# Changing a minibinder against E2 family protein E, residue by residue

The target is bacterial E2 family protein E: MNARIEAELGLLRLHYDEAEYVHTGGLHWFRVGPLRTPENWSPDAIPAVFSVTEGHPGAVPYGFYVPADLTFNGKPPSEHPAPHQPPFAGKWRFLSWQAVGWRPTADISTGSNLWGWVRSFVQRLREGQ

The starting minibinder: GIEELKEEARRLVREAREEVARKMQEALGEGAEMKKRIYREAVRKVERLLRRVEEIARRARELGGPGVEDVEKLLRRIRDVYKYAKLLA

Structure prediction before any mutation:
């Protein structure tokens, strides 16, 4: 685990009760939660999974995974083909999402970081059916 | 009982997380020397909270039974907060 990834994991653990990390297949994998879901989503609290490449923080994060049983008004959300199999137990559904304005800095607290990325997942759920 | 110990540990872990988060906000825009001072203050407070959770964990182990593992999880969480505070300082 490199110094940037270590700092990202520490920041996530500051804000989430669960923050797990696995480095496999050339990817840095994170499982974080619980995240509270917006109105009409069920369950009302979920884990989320995402990965970043070895180019992090320079490479822009893309997409995240939610539990396959997550529903909006009783129906599963539209999904995109998953690029990878998450290394965490459970069944996962991949959601397309793009980091907007990704401007990382050497100081993790002054630029874009993975806490900000995870916080944006709720906005994806609010927008997407 | 063990449930009281668990609730107290949960409160202390929350307090530690909140302290580090507050210090990160205070440190925004400050020079390197001021950031170090701010984070050293966080390290001192989190260390005190960590010692209290360690004592709670010892008491929980003496009681035994269900709930001890929950207290152990809380101890690991505040240890992670402490490590992060030291990394920031």

Every structure and outcome here reflects how a structure prediction model sees the interface, and none comes from a lab measurement.

## R17M

The binder's R17, in helix 1, rests against the target's L14 and forms a salt bridge with the target's D17. Can methionine take its place?

The mutant ranks far lower, and the model cannot place it on the target with confidence. Losing the charge pair probably contributes. The starting design remains the parent sequence, which is replaced only when a mutant outranks it.

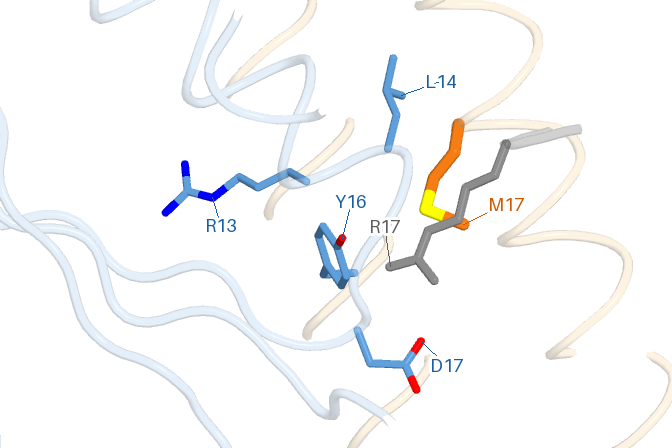
R17M near target R13, L14, Y16 and D17, with the old side chain in gray, the new one in orange and target residues in blue. These views use one predicted model apiece and draw its polar contacts as dashes; the text goes by what most predictions agree on, which may be fewer bonds.

## L87R

Near the end of helix 3, the binder's L87 lies against the target's A7. What does arginine do there?

By the model, this mutant is far less likely to bind. No reliable binding position emerges, perhaps because alanine's methyl group offers nothing to a charged side chain.

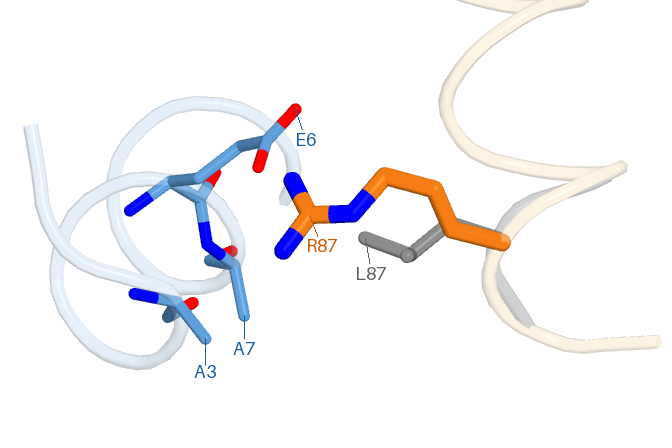
L87R overlaid on the parent's pose, with target A3, E6 and A7.

## Y84R

Also in helix 3, the binder's Y84 covers the target's A7, G10 and L11. Can arginine stand in for the ring?

It ranks far worse, and the predicted complex becomes uncertain. Alanine and glycine leave a shallow, nonpolar spot on a helix, which likely suits a flat ring better than a flexible, charged chain.

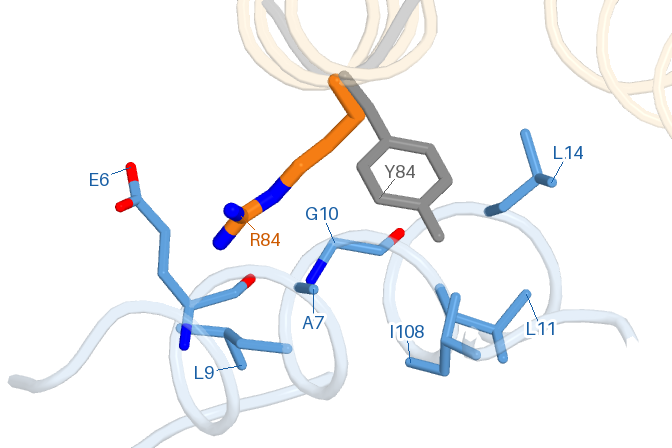
Y84R overlaid on the parent's pose, with target E6, A7, L9, G10, L11, L14 and I108.

## R17Y

What if the binder's R17, which touches target L14 and pairs with target D17, becomes tyrosine?

The mutant ranks far below the parent sequence, with no convincing fit to the target. Tyrosine can lie against a leucine, but it lacks the positive charge that the aspartate seems to favor.

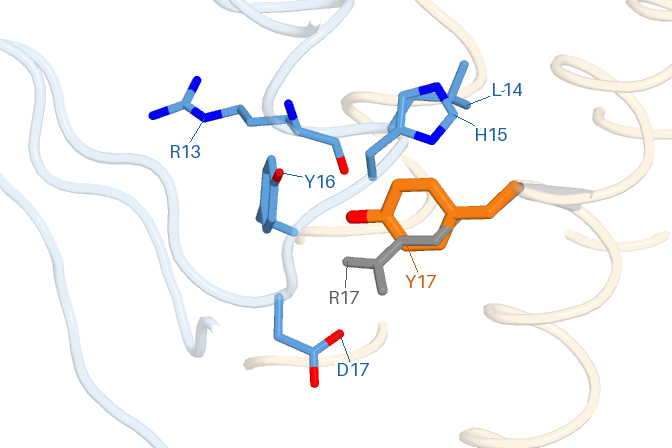
R17Y overlaid on the parent's pose, with target R13, L14, H15, Y16 and D17.

## L87W

How does tryptophan fare in place of the binder's L87, against the target's A7?

It ranks about the same, so leucine stays. W87 still meets target A7, while binder V81 gains contact with target L14 and binder Y84 hydrogen bonds to the backbone of target A7. The site apparently has room for a large nonpolar group, though the added contacts bring no clear benefit.

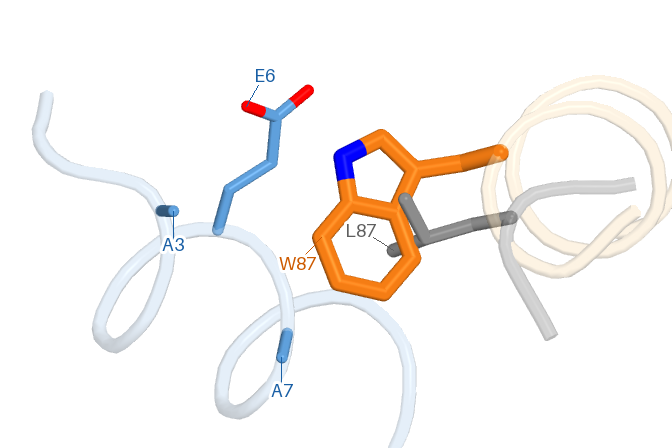
L87W beside target A3, E6 and A7.

## R77Q

The binder's R77, in helix 3, leans on the target's D17 and hydrogen bonds to its backbone. What happens with glutamine?

The mutant ranks higher and becomes the parent sequence. Q77 keeps the hydrogen bond without the packing. Elsewhere, binder L28 reaches target T110, binder V81 meets target L14, and binder Y84 bonds to the backbone of target A7, a residue that binder L87 no longer rests on. A shorter side chain making the same bond may let the binder settle more comfortably.

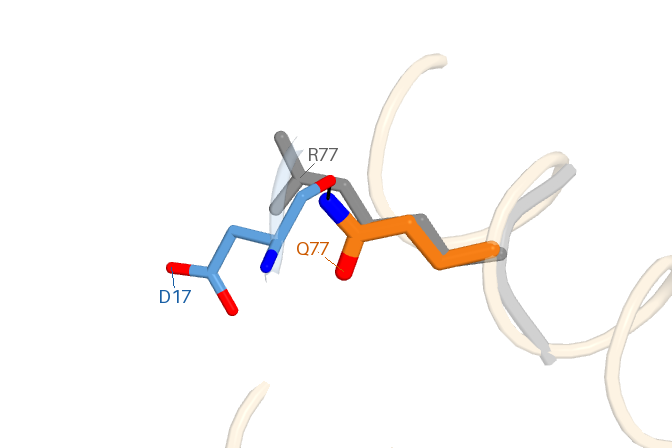
R77Q beside target D17.

## D80E

In the new parent sequence, the binder's D80 in helix 3 sits against the target's R13 and forms a salt bridge with it. Does lengthening it to glutamate matter?

The model finds the mutant far less likely to bind. E80 keeps the salt bridge but loses the packing, which suggests that the fit of the shorter side chain matters along with its charge.

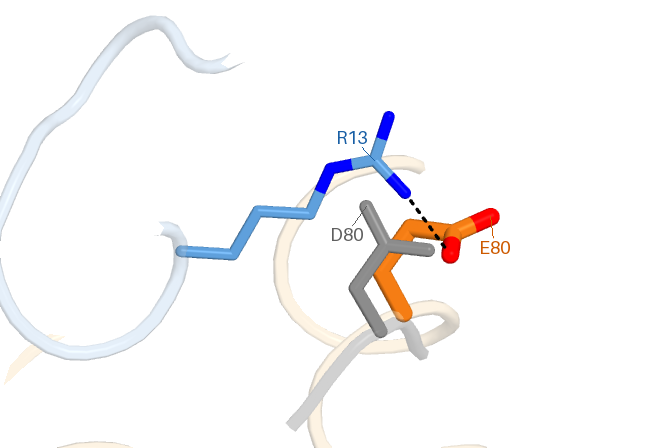
D80E beside target R13.

## M24R

The binder's M24, in helix 1, makes a nonpolar contact with the target's L11. How does arginine compare?

It ranks lower. R24 still touches target L11 and adds a hydrogen bond to target S109, but the contacts that binder L28, V81 and Y84 gained with R77Q disappear, and binder L87 returns to target A7. Accommodating the charged group may shift the whole binder.

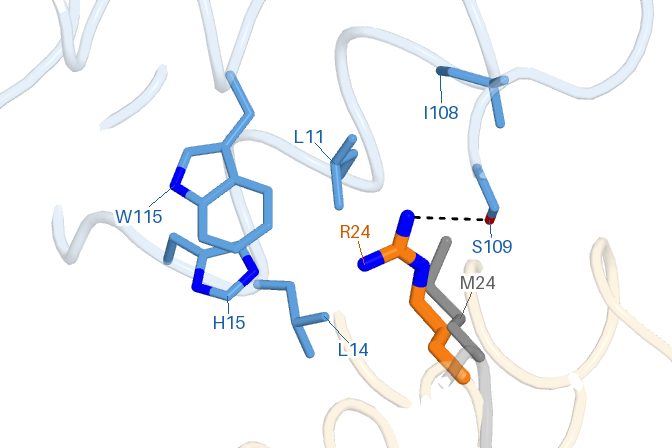
M24R among target L11, L14, H15, I108, S109 and W115.

## M24E

What about the opposite charge, with glutamate replacing the binder's M24 against target L11?

This mutant ranks far worse, and the model is unsure where it sits. A carboxylate is costly to pull out of water, and a leucine neighbor probably offers little in return.

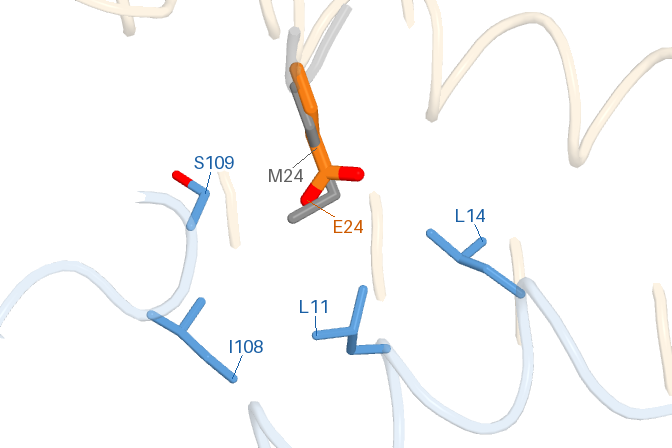
M24E overlaid on the parent's pose, with target L11, L14, I108 and S109.

## L87I

In the current parent sequence, the binder's L87 rests on the target's E6. What does its isomer, isoleucine, do?

The change makes the binder less likely to bind, by the model. I87 still meets target E6, while binder L28 loses target T110. The local contacts do not explain the result, though isoleucine's branch near the backbone generally suits a helix less well.

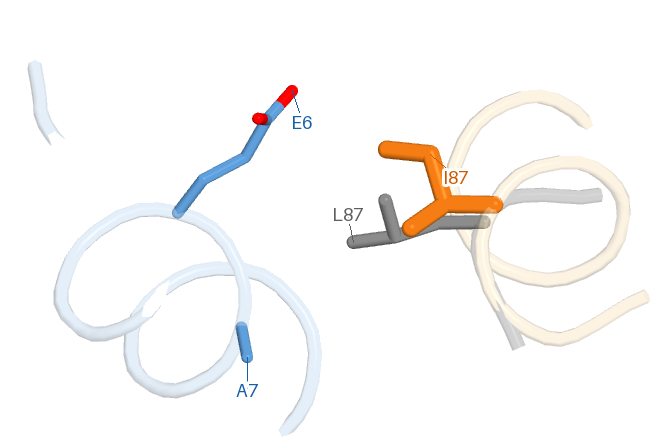
L87I beside target E6 and A7.

## R17F

The binder's R17 now hydrogen bonds to the backbone of target R13, besides touching target L14 and pairing with target D17. Can phenylalanine serve here?

It ranks far lower, without a dependable predicted complex. The ring can make neither the hydrogen bond nor the salt bridge, which is the likely cause.

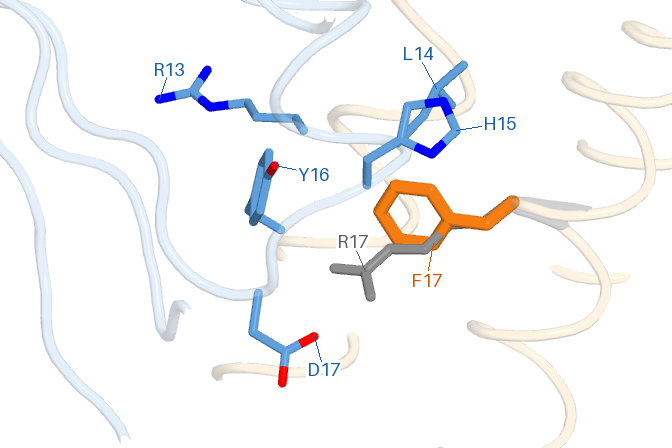
R17F overlaid on the parent's pose, with target R13, L14, H15, Y16 and D17.

## L28Q

The binder's L28 sits in the loop after helix 1, against the target's loop residues S109 and T110. What does glutamine make of these neighbors?

The mutant is more likely to bind, by the model, and L28Q joins R77Q in the parent sequence. Q28 stays against target T110 and hydrogen bonds to the backbone of target S109. Loops often leave backbone groups free, so an amide plausibly suits this polar spot better than leucine.

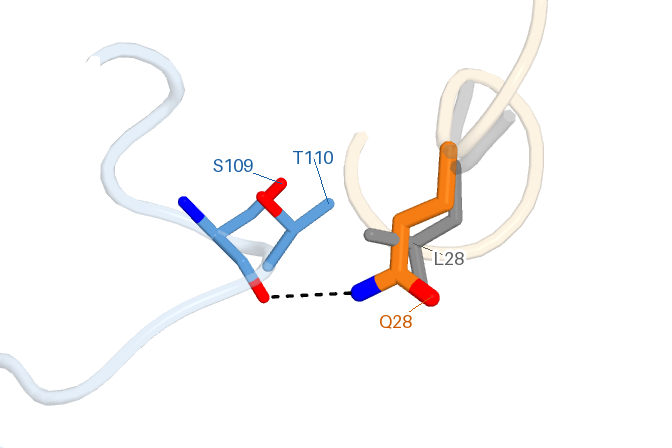
L28Q beside target S109 and T110.

## R17Y on the updated parent

With Q28 and Q77 in place, the binder's R17 still engages the target's R13 backbone, L14 and D17. How does tyrosine do in this setting?

Once again it ranks far worse, and the model finds no trustworthy placement. The changes elsewhere apparently cannot make up for the arginine.

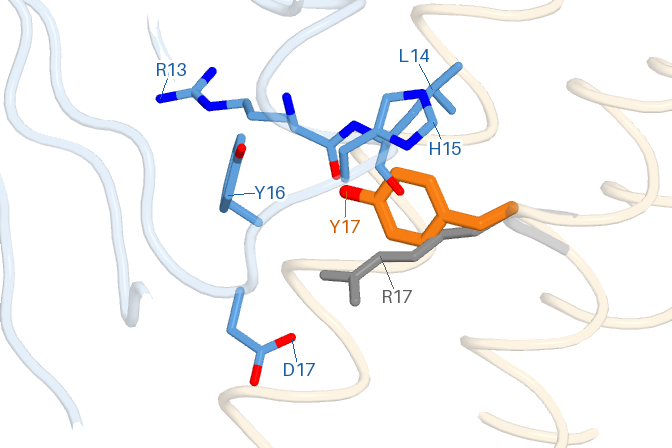
R17Y overlaid on the updated parent's pose, with target R13, L14, H15, Y16 and D17.

## R17Q

Glutamine, like arginine, is flexible and donates hydrogen bonds. Can it take over binder R17's contacts with target R13, L14 and D17?

The mutant ranks far lower. Q17 preserves the bond to the target's R13 backbone and the contact with its L14, losing only the salt bridge. That points to the charge pair as a key part of arginine's contribution.

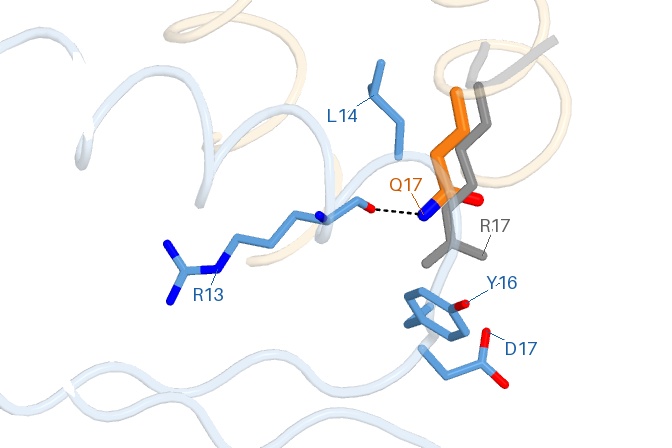
R17Q near target R13, L14, Y16 and D17.

## Y84F

The binder's Y84 now spans the target's A7, G10, L11 and L14, and hydrogen bonds to the backbone of that alanine. What happens when phenylalanine removes the hydroxyl?

The mutant ranks better, and Y84F is carried forward with L28Q and R77Q. F84 loses the hydrogen bond but covers the same residues, while binder M24 gains contact with target S109 and binder L87 with target A7. On this nonpolar patch, burying the hydroxyl may cost more than its bond returns.

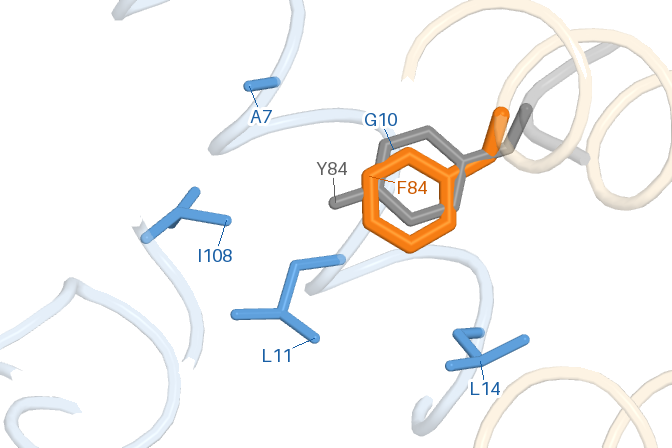
Y84F among target A7, G10, L11, L14 and I108.

## L88R

At the tip of helix 3, the binder's L88 only grazes the target's I108. What does arginine do at this edge?

By the model, the mutant is far less likely to bind. R88 just brushes target A7, binder F84 loses its contacts with target A7 and L14, and binder L87 comes away from target E6. The charged side chain seems to disturb the packing a helical turn away.

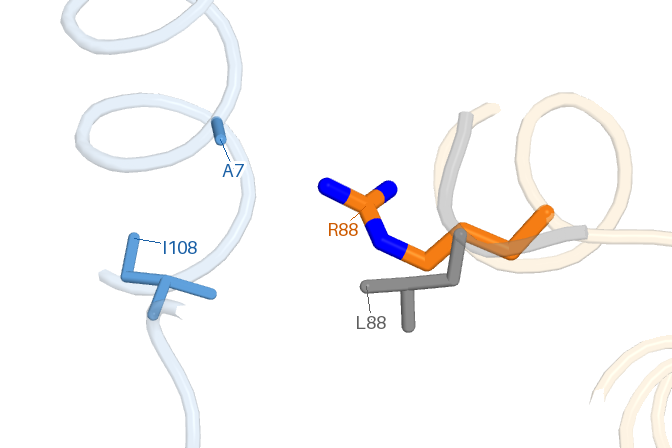
L88R near target A7 and I108.

## R17M on the updated parent

In the parent sequence carrying F84, the binder's R17 lies on target L14 and pairs with target D17. How does methionine compare now?

It ranks worse, though the drop is smaller than in the starting design. M17 holds on to target L14 without the salt bridge. The rest of the interface may now be able to keep the binder in position despite that loss.

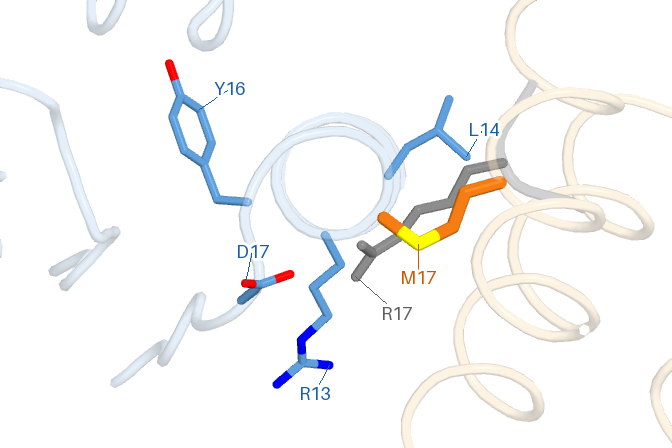
R17M near target R13, L14, Y16 and D17.

## K73L

The binder's K73, in helix 3, forms a salt bridge with E18 on a target strand. What follows from changing it to leucine?

The ranking hardly moves, and the parent sequence keeps lysine. L73 has no consistent contact with the target. The lost salt bridge apparently adds little, perhaps because water competes for both charges.

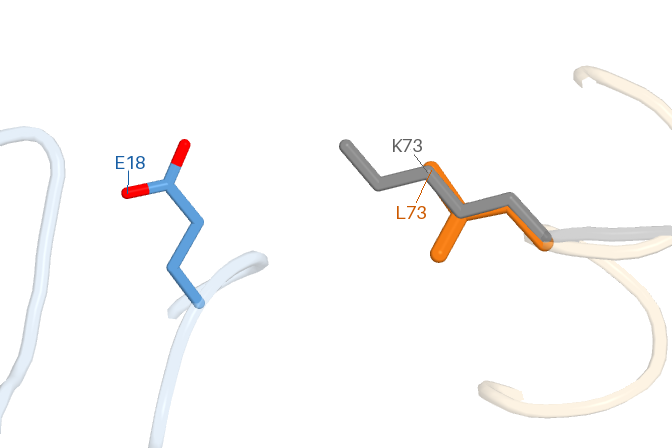
K73L near target E18.

## Y39H

In helix 2, the binder's Y39 makes only glancing contact with the target's S109. Does histidine make a difference?

The mutant is about as likely to bind, by the model, so tyrosine stays. H39 makes no lasting contact with the target, consistent with a minor role for this position.

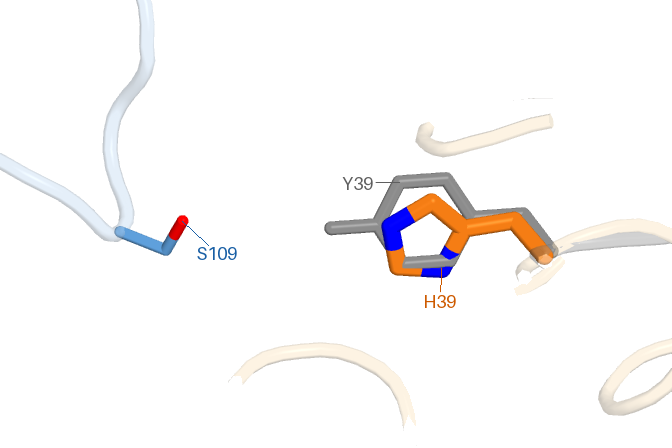
Y39H near target S109.

## The resulting design

The best design overall carries L28Q, R77Q and Y84F. It ranks far higher than the starting design, and the model is confident in its interface.

Its sequence: GIEELKEEARRLVREAREEVARKMQEAQGEGAEMKKRIYREAVRKVERLLRRVEEIARRARELGGPGVEDVEKLLRQIRDVYKFAKLLA

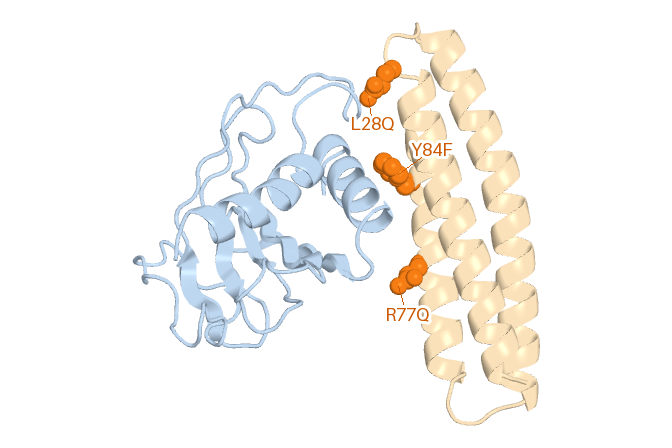
The final complex, with the target in pale blue, the binder in pale orange and the side chains changed by L28Q, R77Q and Y84F as orange spheres.

## What this target wants from a binder

The predictions favor a nonpolar core over the target's A7, G10, L11 and L14. The binder's F84 spans this patch, supported by its V20, M24, V81 and L87. Phenylalanine is preferred to tyrosine at binder position 84, and position 87 takes leucine or tryptophan better than isoleucine. Every charged replacement tried at binder positions 24, 84, 87 and 88 ranks lower, so charge is best kept away from this core and its edge.

Around the core, the model favors specific charge pairs: binder R17 with target D17, and binder D80 with target R13. Neutral replacements for that arginine and a longer acid in place of that aspartate are changes to avoid. The salt bridge from binder K73 to target E18 looks dispensable, while the one from binder K35 to target D107 is untested.

At the target's loops, the predictions favor neutral amides that hydrogen bond to the backbone: glutamine at binder position 28 for target S109, and at binder position 77 for target D17. Such bonds appear most useful when they leave the nonpolar packing intact.